Q: The target is a conserved domain protein from Turicibacter: MQGIRKHLLQAQHDLRGKCEPASELIDRLRSEGKSMGEIEQALLNLNRIQGAYDSVETALRMLE

The starting antibody Fv, numbered sequentially along each chain, is: VH: EVQLVQSGAEVKKPGASVKVSCKASGYILTRMYIHWVRQAPGQGLEWIGGIDVEKGEAVYRRKFQGRVTMTADTSTSTVYMELSSLRSEDTAVYYCAREYNGIPFNVWGQGTLVTVSS VL: DVQVTQSPSSLSASVGDRVTITCRSSQSLLSSYGAEKLSWYLHKPGKAPQLLIYEADFRDSGVPDRFSGSGSGTDFTLTISSLQPEDFATYYCMQDYSGSATFGQGTKVEIK

Backbone model:
Amino acid sequence: MQGIRKHLLQAQHDLRGKCEPASELIDRLRSEGKSMGEIEQALLNLNRIQGAYDSVETALRMLE
Amino acid sequence: EVQLVQSGAEVKKPGASVKVSCKASGYILTRMYIHWVRQAPGQGLEWIGGIDVEKGEAVYRRKFQGRVTMTADTSTSTVYMELSSLRSEDTAVYYCAREYNGIPFNVWGQGTLVTVSS
Amino acid sequence: DVQVTQSPSSLSASVGDRVTITCRSSQSLLSSYGAEKLSWYLHKPGKAPQLLIYEADFRDSGVPDRFSGSGSGTDFTLTISSLQPEDFATYYCMQDYSGSATFGQGTKVEIK
């Protein structure tokens, strides 16, 4: 069981590594004055990655 | 990228209060806590407390309970730490630091020197 | 509450050396999720601290792979496999097991 928890923790770590670049893209698009459409698509992508993170956290909680 | 920018240095007399601000710039994600950590001259790092930015709920180290108040203004993305009844032992550099998605303190402010002297 | 103690308090080393710092907790830092609630920071005078390792063994983004963390329960280790000139600093462990945090007293790594 601890081995399964470690894999789930690793997945969260890897997803955190996806979240930071996605957030930086939003900051860059805002500073460049990009359209609301481009910024909205970047926000939706960050939201998908965060949703995956939350699903892993739910699995970890279920295994407590 | 999220950056934390703190208010400038403060000089205070014993018994006064100080309020230090920490402004987050860049895109602010939910699931963020701002913590305060200080370092007195010749000493190590000392955690003071932390605040859930979205909910405005704070937890303080027992040592500071009753002397510290942390607040958040989500409209300006700014967190404040107020420390009252200052003593010379409170002379330190005060840092704010971000906790996000369970990563403790991965972004830090530049620090604010608070000097308490007569 | 939970105390963490570092060893050694200071050390002298040369560029290229392998450096090992230990952190011992007064109680287990293993969370109900199975995460080790122990992190490592680097701090240089005049600069903000920098996160190196969290959850005992995950490197933060941008941290060089010469930094590694290990350990579980009450005993944790930070290893620098080949010390570089920029690594002369004070290192802190920190526990955040139950919503509050405690730093170790620090380990100063000095040039020999």

A: All structures and outcomes here are computed predictions, not measurements.

Q: What does light-chain Y33R do?

A: Predicted binding is much stronger, making this design the incumbent. The CDR-L1 tyrosine rests against target R61 and E64. Arginine keeps the E64 contact and adds a salt bridge to E57 and a hydrogen bond to Q12. These plausibly outweigh its closeness to the target's positive R16 and R61, and the loss of heavy-chain R98's salt bridge to target E20.

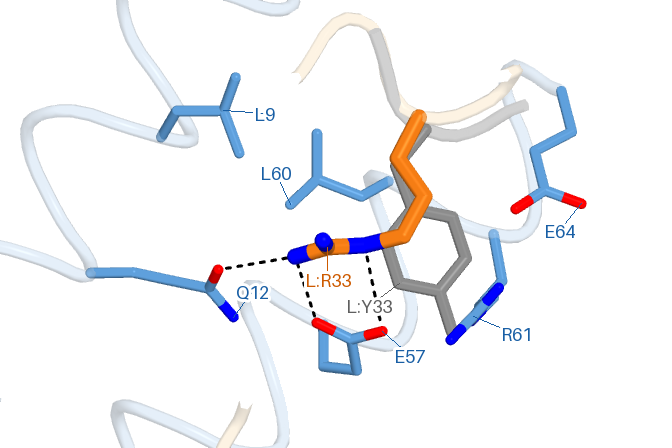
Light-chain Y33R near target Q12, E57, R61 and E64, with the old side chain gray, the new one orange and target residues blue. Dashes in these pictures mark polar contacts in a single prediction; only those that persist from model to model count as bonds in the text.

Q: What about light-chain F58W?

A: It brings a large predicted loss. The CDR-L2 phenylalanine lies against helical target residues L9, Q10 and H13. With tryptophan, the complex cannot be modelled reliably, so crowding by the larger ring is only a guess.

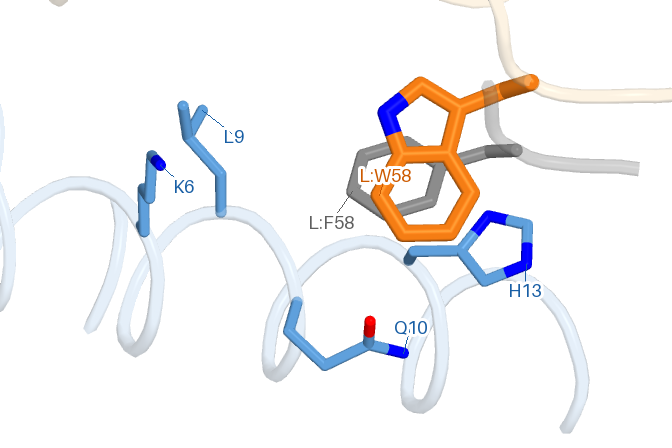
Light-chain F58W beside target K6, L9, Q10 and H13.

Q: And glutamine there, light-chain F58Q?

A: Computed binding falls far below the incumbent's, again without a dependable structure. Since both a larger ring and a polar side chain fare poorly, this patch may prefer a hydrophobic group of phenylalanine's size.

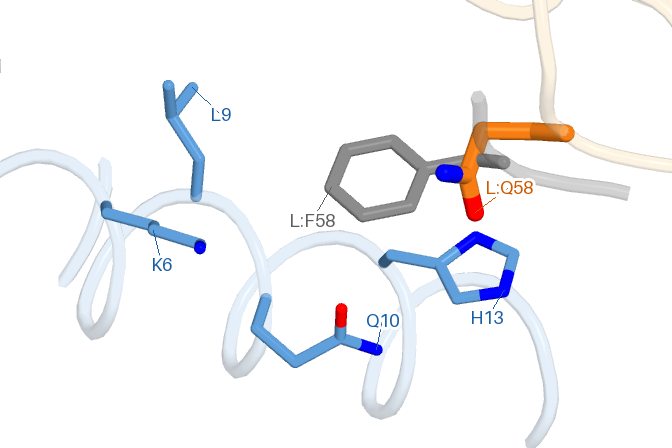
Light-chain F58Q beside target K6, L9, Q10 and H13.

Q: How does heavy-chain N101M fare?

A: It outperforms the incumbent in silico and is carried forward. In CDR-H3, both residues touch target Y53 and make backbone hydrogen bonds to R16 and Y53. Methionine also reaches target C19 and Q50, suggesting that a longer, nonpolar side chain fills the space between the helices better.

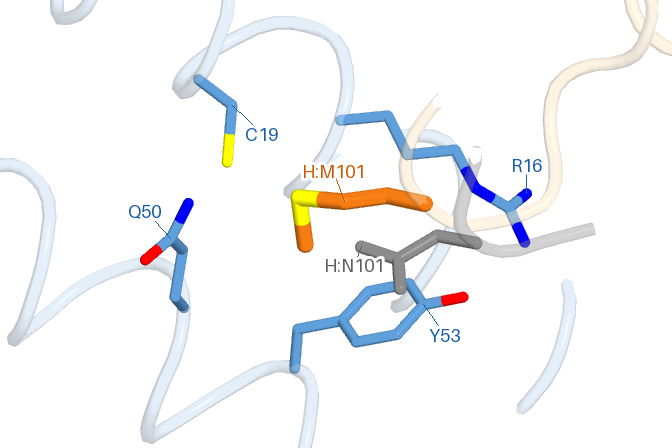
Heavy-chain N101M among target R16, C19, Q50 and Y53.

Q: What if heavy-chain Y27F comes with light-chain R33L?

A: The pair gives a predicted gain and becomes the incumbent. Leucine gives up the bonds to target Q12 and E57, but nestles against L60, R61 and E64 and removes a positive charge near R16 and R61. In CDR-H1, phenylalanine only grazes the target, where tyrosine leans on I26 and R30. Meanwhile, heavy-chain G26 and I28 gain backbone hydrogen bonds to target D27 and S23, respectively. Neither mutation can be credited separately.

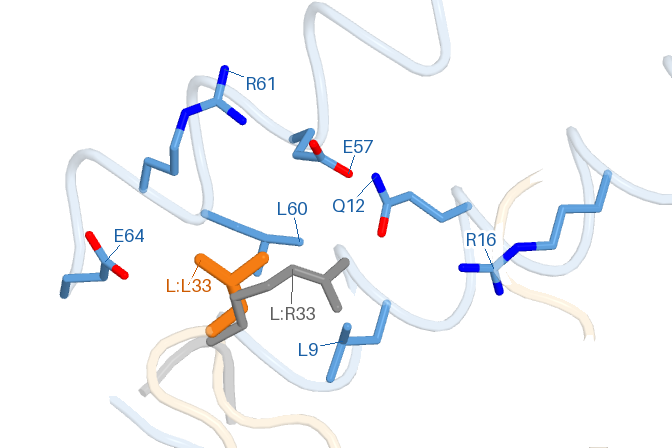
Light-chain R33L near target Q12, E57, L60, R61 and E64.

Q: How about light-chain G34L with light-chain Y54H?

A: Predicted binding is much weaker. Leucine trades glycine's backbone hydrogen bond to target Q2 for one to R5, and touches R5, L63 and E64. The framework tyrosine lies against and hydrogen-bonds to target H13 and R16, whereas histidine keeps only the R16 bond. Either mutation, or both, could be responsible.

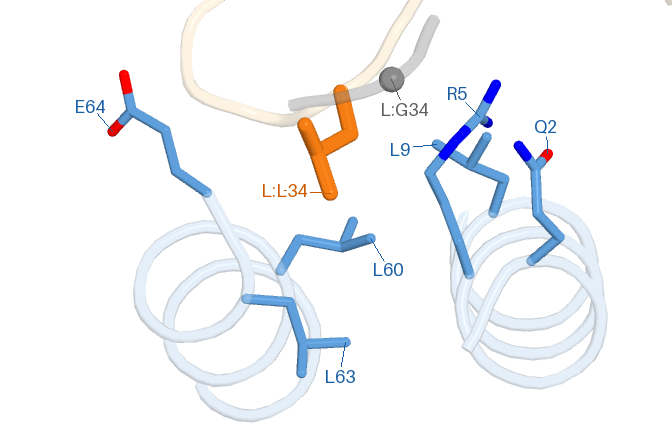
Light-chain G34L near target Q2, R5, L63 and E64.

Q: What happens with heavy-chain F27K and R31L together?

A: Computed binding goes down sharply. Lysine replaces a glancing contact with a positive charge near target R30, while leucine loses arginine's salt bridge to target D54 and its contact with Q50. The backbone bonds from heavy-chain G26 and I28 also vanish. Repulsion and lost pairing may both contribute.

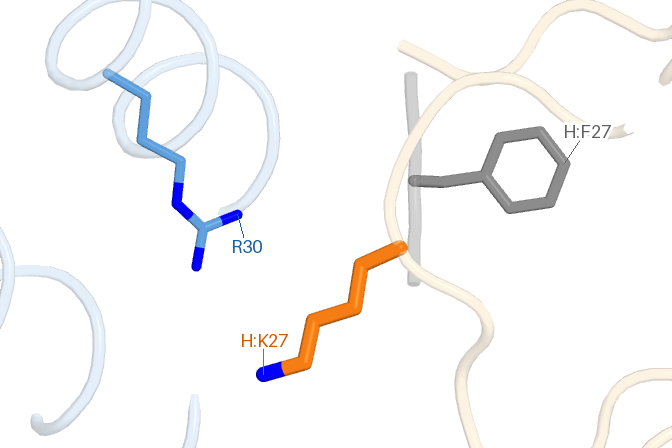
Heavy-chain F27K near target R30, with the old binder laid onto the new pose.

Q: Does heavy-chain I28L change anything?

A: Predicted binding is about the same, so the incumbent keeps isoleucine. That CDR-H1 residue touches target S23, I26, D27 and L46. Leucine sits against only I26 but preserves the backbone hydrogen bond to S23, which may matter more than the side chain's exact shape.

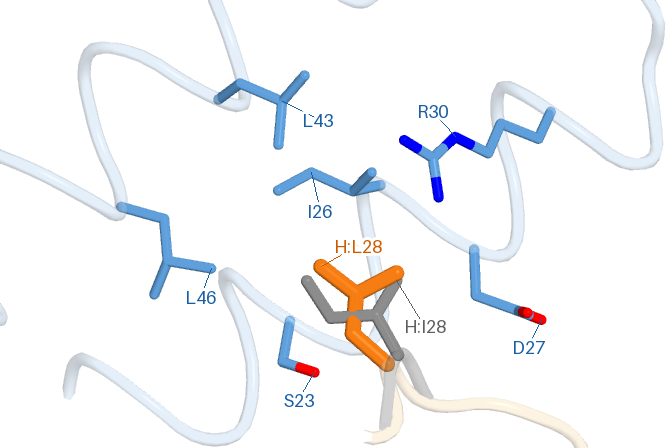
Heavy-chain I28L among target S23, I26, D27 and L46.

Q: What comes of light-chain G34S?

A: This design underperforms in silico. Serine hydrogen-bonds to target R5, but the backbone bond to Q2 disappears, and neighboring light-chain residues lose packing against target E64 and L9. A side chain here may shift CDR-L1, which would also fit the design containing G34L.

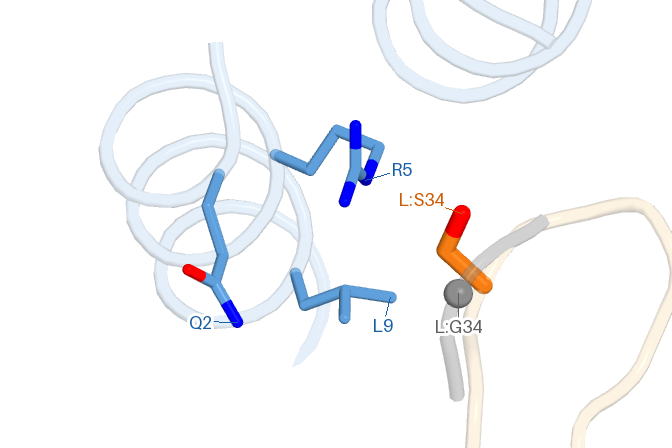
Light-chain G34S beside target Q2, R5 and L9.

Q: And light-chain Y54L?

A: The result is a predicted loss. Leucine still touches target H13, but loses tyrosine's contact with R16 and its hydrogen bonds to both. New contacts elsewhere apparently do not compensate. Tyrosine probably suits these polar residues because it offers both a broad ring and a hydroxyl.

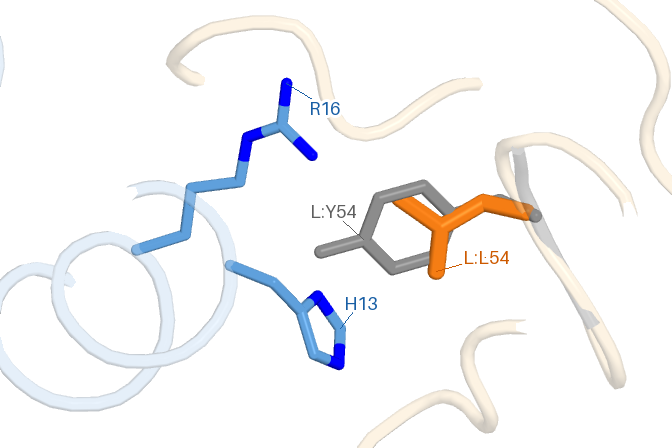
Light-chain Y54L beside target H13 and R16.

Q: What about combining heavy-chain G26H with light-chain F58T?

A: That design underperforms the incumbent by a wide margin in silico. In the incumbent, the glycine backbone bonds to target D27, and phenylalanine covers L9, Q10 and H13. The variant's placement is too uncertain for contacts to explain the result, though it echoes the other light-chain F58 replacements.

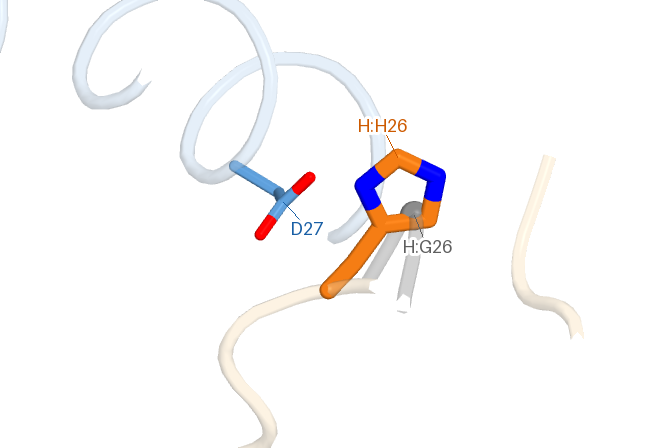
Heavy-chain G26H near target D27, with the variant laid onto the earlier design's pose.

Q: How does heavy-chain R31S compare?

A: Predicted binding is far weaker. The CDR-H1 arginine pairs with target D54 and lies against Q50, while serine makes no lasting contact, presumably being too short and uncharged. Heavy-chain Y100 and M101 also lose touch with target C19 and Q50, respectively.

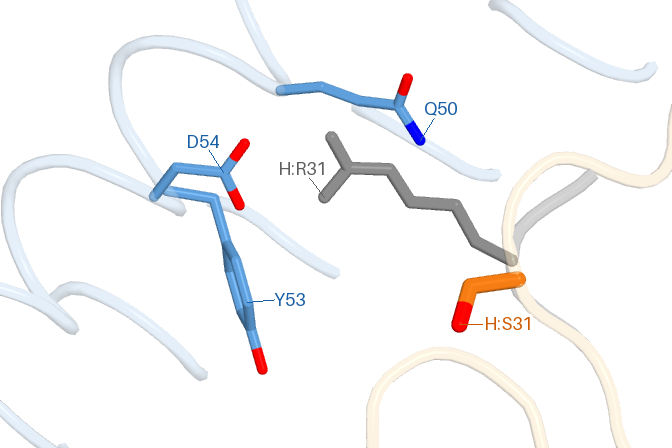
Heavy-chain R31S near target Q50, Y53 and D54.

Q: What does heavy-chain R98N do?

A: Computed binding goes down. In the incumbent, this framework arginine again forms a salt bridge with target E20, whereas asparagine holds no stable contact. The backbone bonds from heavy-chain G26 and I28 go too, although other residues pick up target D27. The cost may therefore reflect both lost charge and a shifted loop.

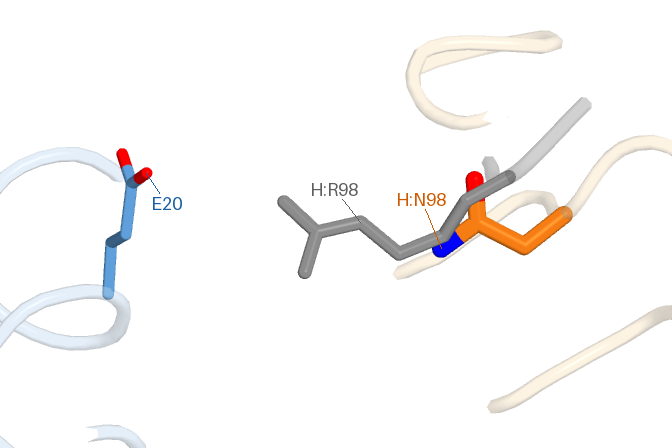
Heavy-chain R98N beside target E20.

Q: And light-chain S32G?

A: It comes out roughly level in silico, and the incumbent stays. Serine touches and hydrogen-bonds to target E64, while glycine makes a backbone hydrogen bond to R5 instead. The exchange appears about even.

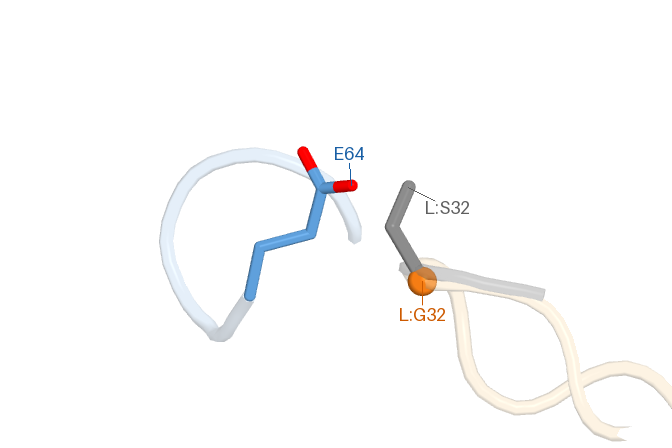
Light-chain S32G beside target E64.

Q: What about heavy-chain R31L on its own?

A: Predicted binding is weaker. Leucine merely brushes target S23, L46 and Q50, and the D54 salt bridge is gone. As with serine, this points to a need for arginine's charge and reach. The loss is smaller than when heavy-chain F27K accompanies it, suggesting that lysine adds a cost in that pair.

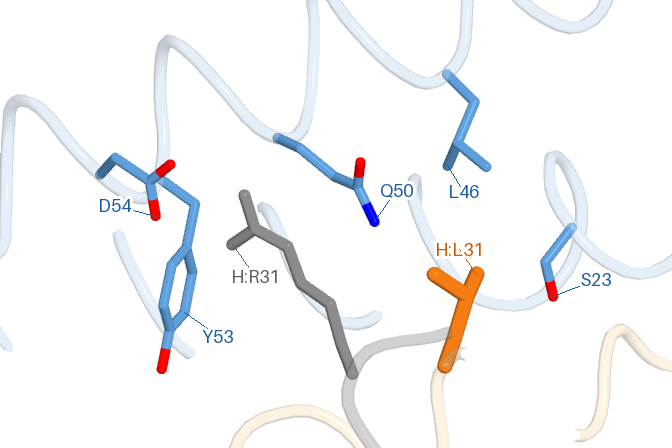
Heavy-chain R31L near target S23, L46, Q50 and D54.

Q: Which design is best overall?

A: It is the one carrying heavy-chain Y27F and N101M and light-chain Y33L, reached by way of arginine. Its predicted binding is much stronger than the starting design's, and its interface is modelled with confidence.

Its sequence is: VH: EVQLVQSGAEVKKPGASVKVSCKASGFILTRMYIHWVRQAPGQGLEWIGGIDVEKGEAVYRRKFQGRVTMTADTSTSTVYMELSSLRSEDTAVYYCAREYMGIPFNVWGQGTLVTVSS VL: DVQVTQSPSSLSASVGDRVTITCRSSQSLLSSLGAEKLSWYLHKPGKAPQLLIYEADFRDSGVPDRFSGSGSGTDFTLTISSLQPEDFATYYCMQDYSGSATFGQGTKVEIK

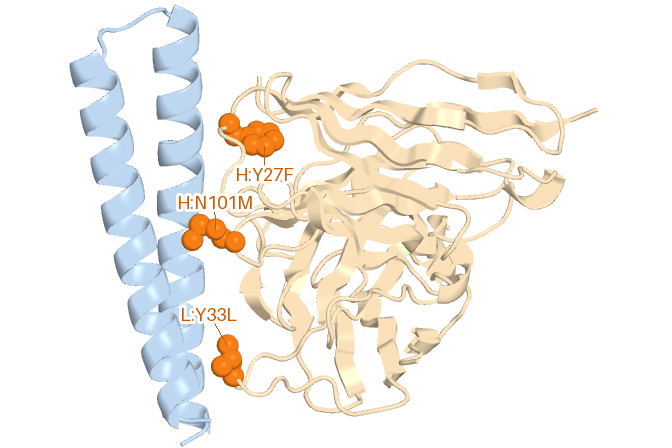
The whole final complex, with the target pale blue, the binder pale orange and side chains that differ from the start as orange spheres.

Q: So what does this target want from a binder?

A: The predictions favor well-sized nonpolar side chains against its helices, alongside matched charges. On the heavy chain, that means methionine at 101, reaching target C19, Q50 and Y53, and arginines at 31 and 98, pairing with target D54 and E20. On the light chain, it means phenylalanine at 58 over target L9, Q10 and H13, tyrosine at 54 against H13 and R16, and glycine at 34. At light-chain 33, arginine is favored over tyrosine, and leucine does better still when paired with heavy-chain F27.

Heavy-chain I28L and light-chain S32G are tolerated. The predictions argue against removing those heavy-chain arginines, swapping the aromatics at light-chain 54 and 58, adding a side chain at light-chain 34 and, more tentatively, placing a positive charge near target R30.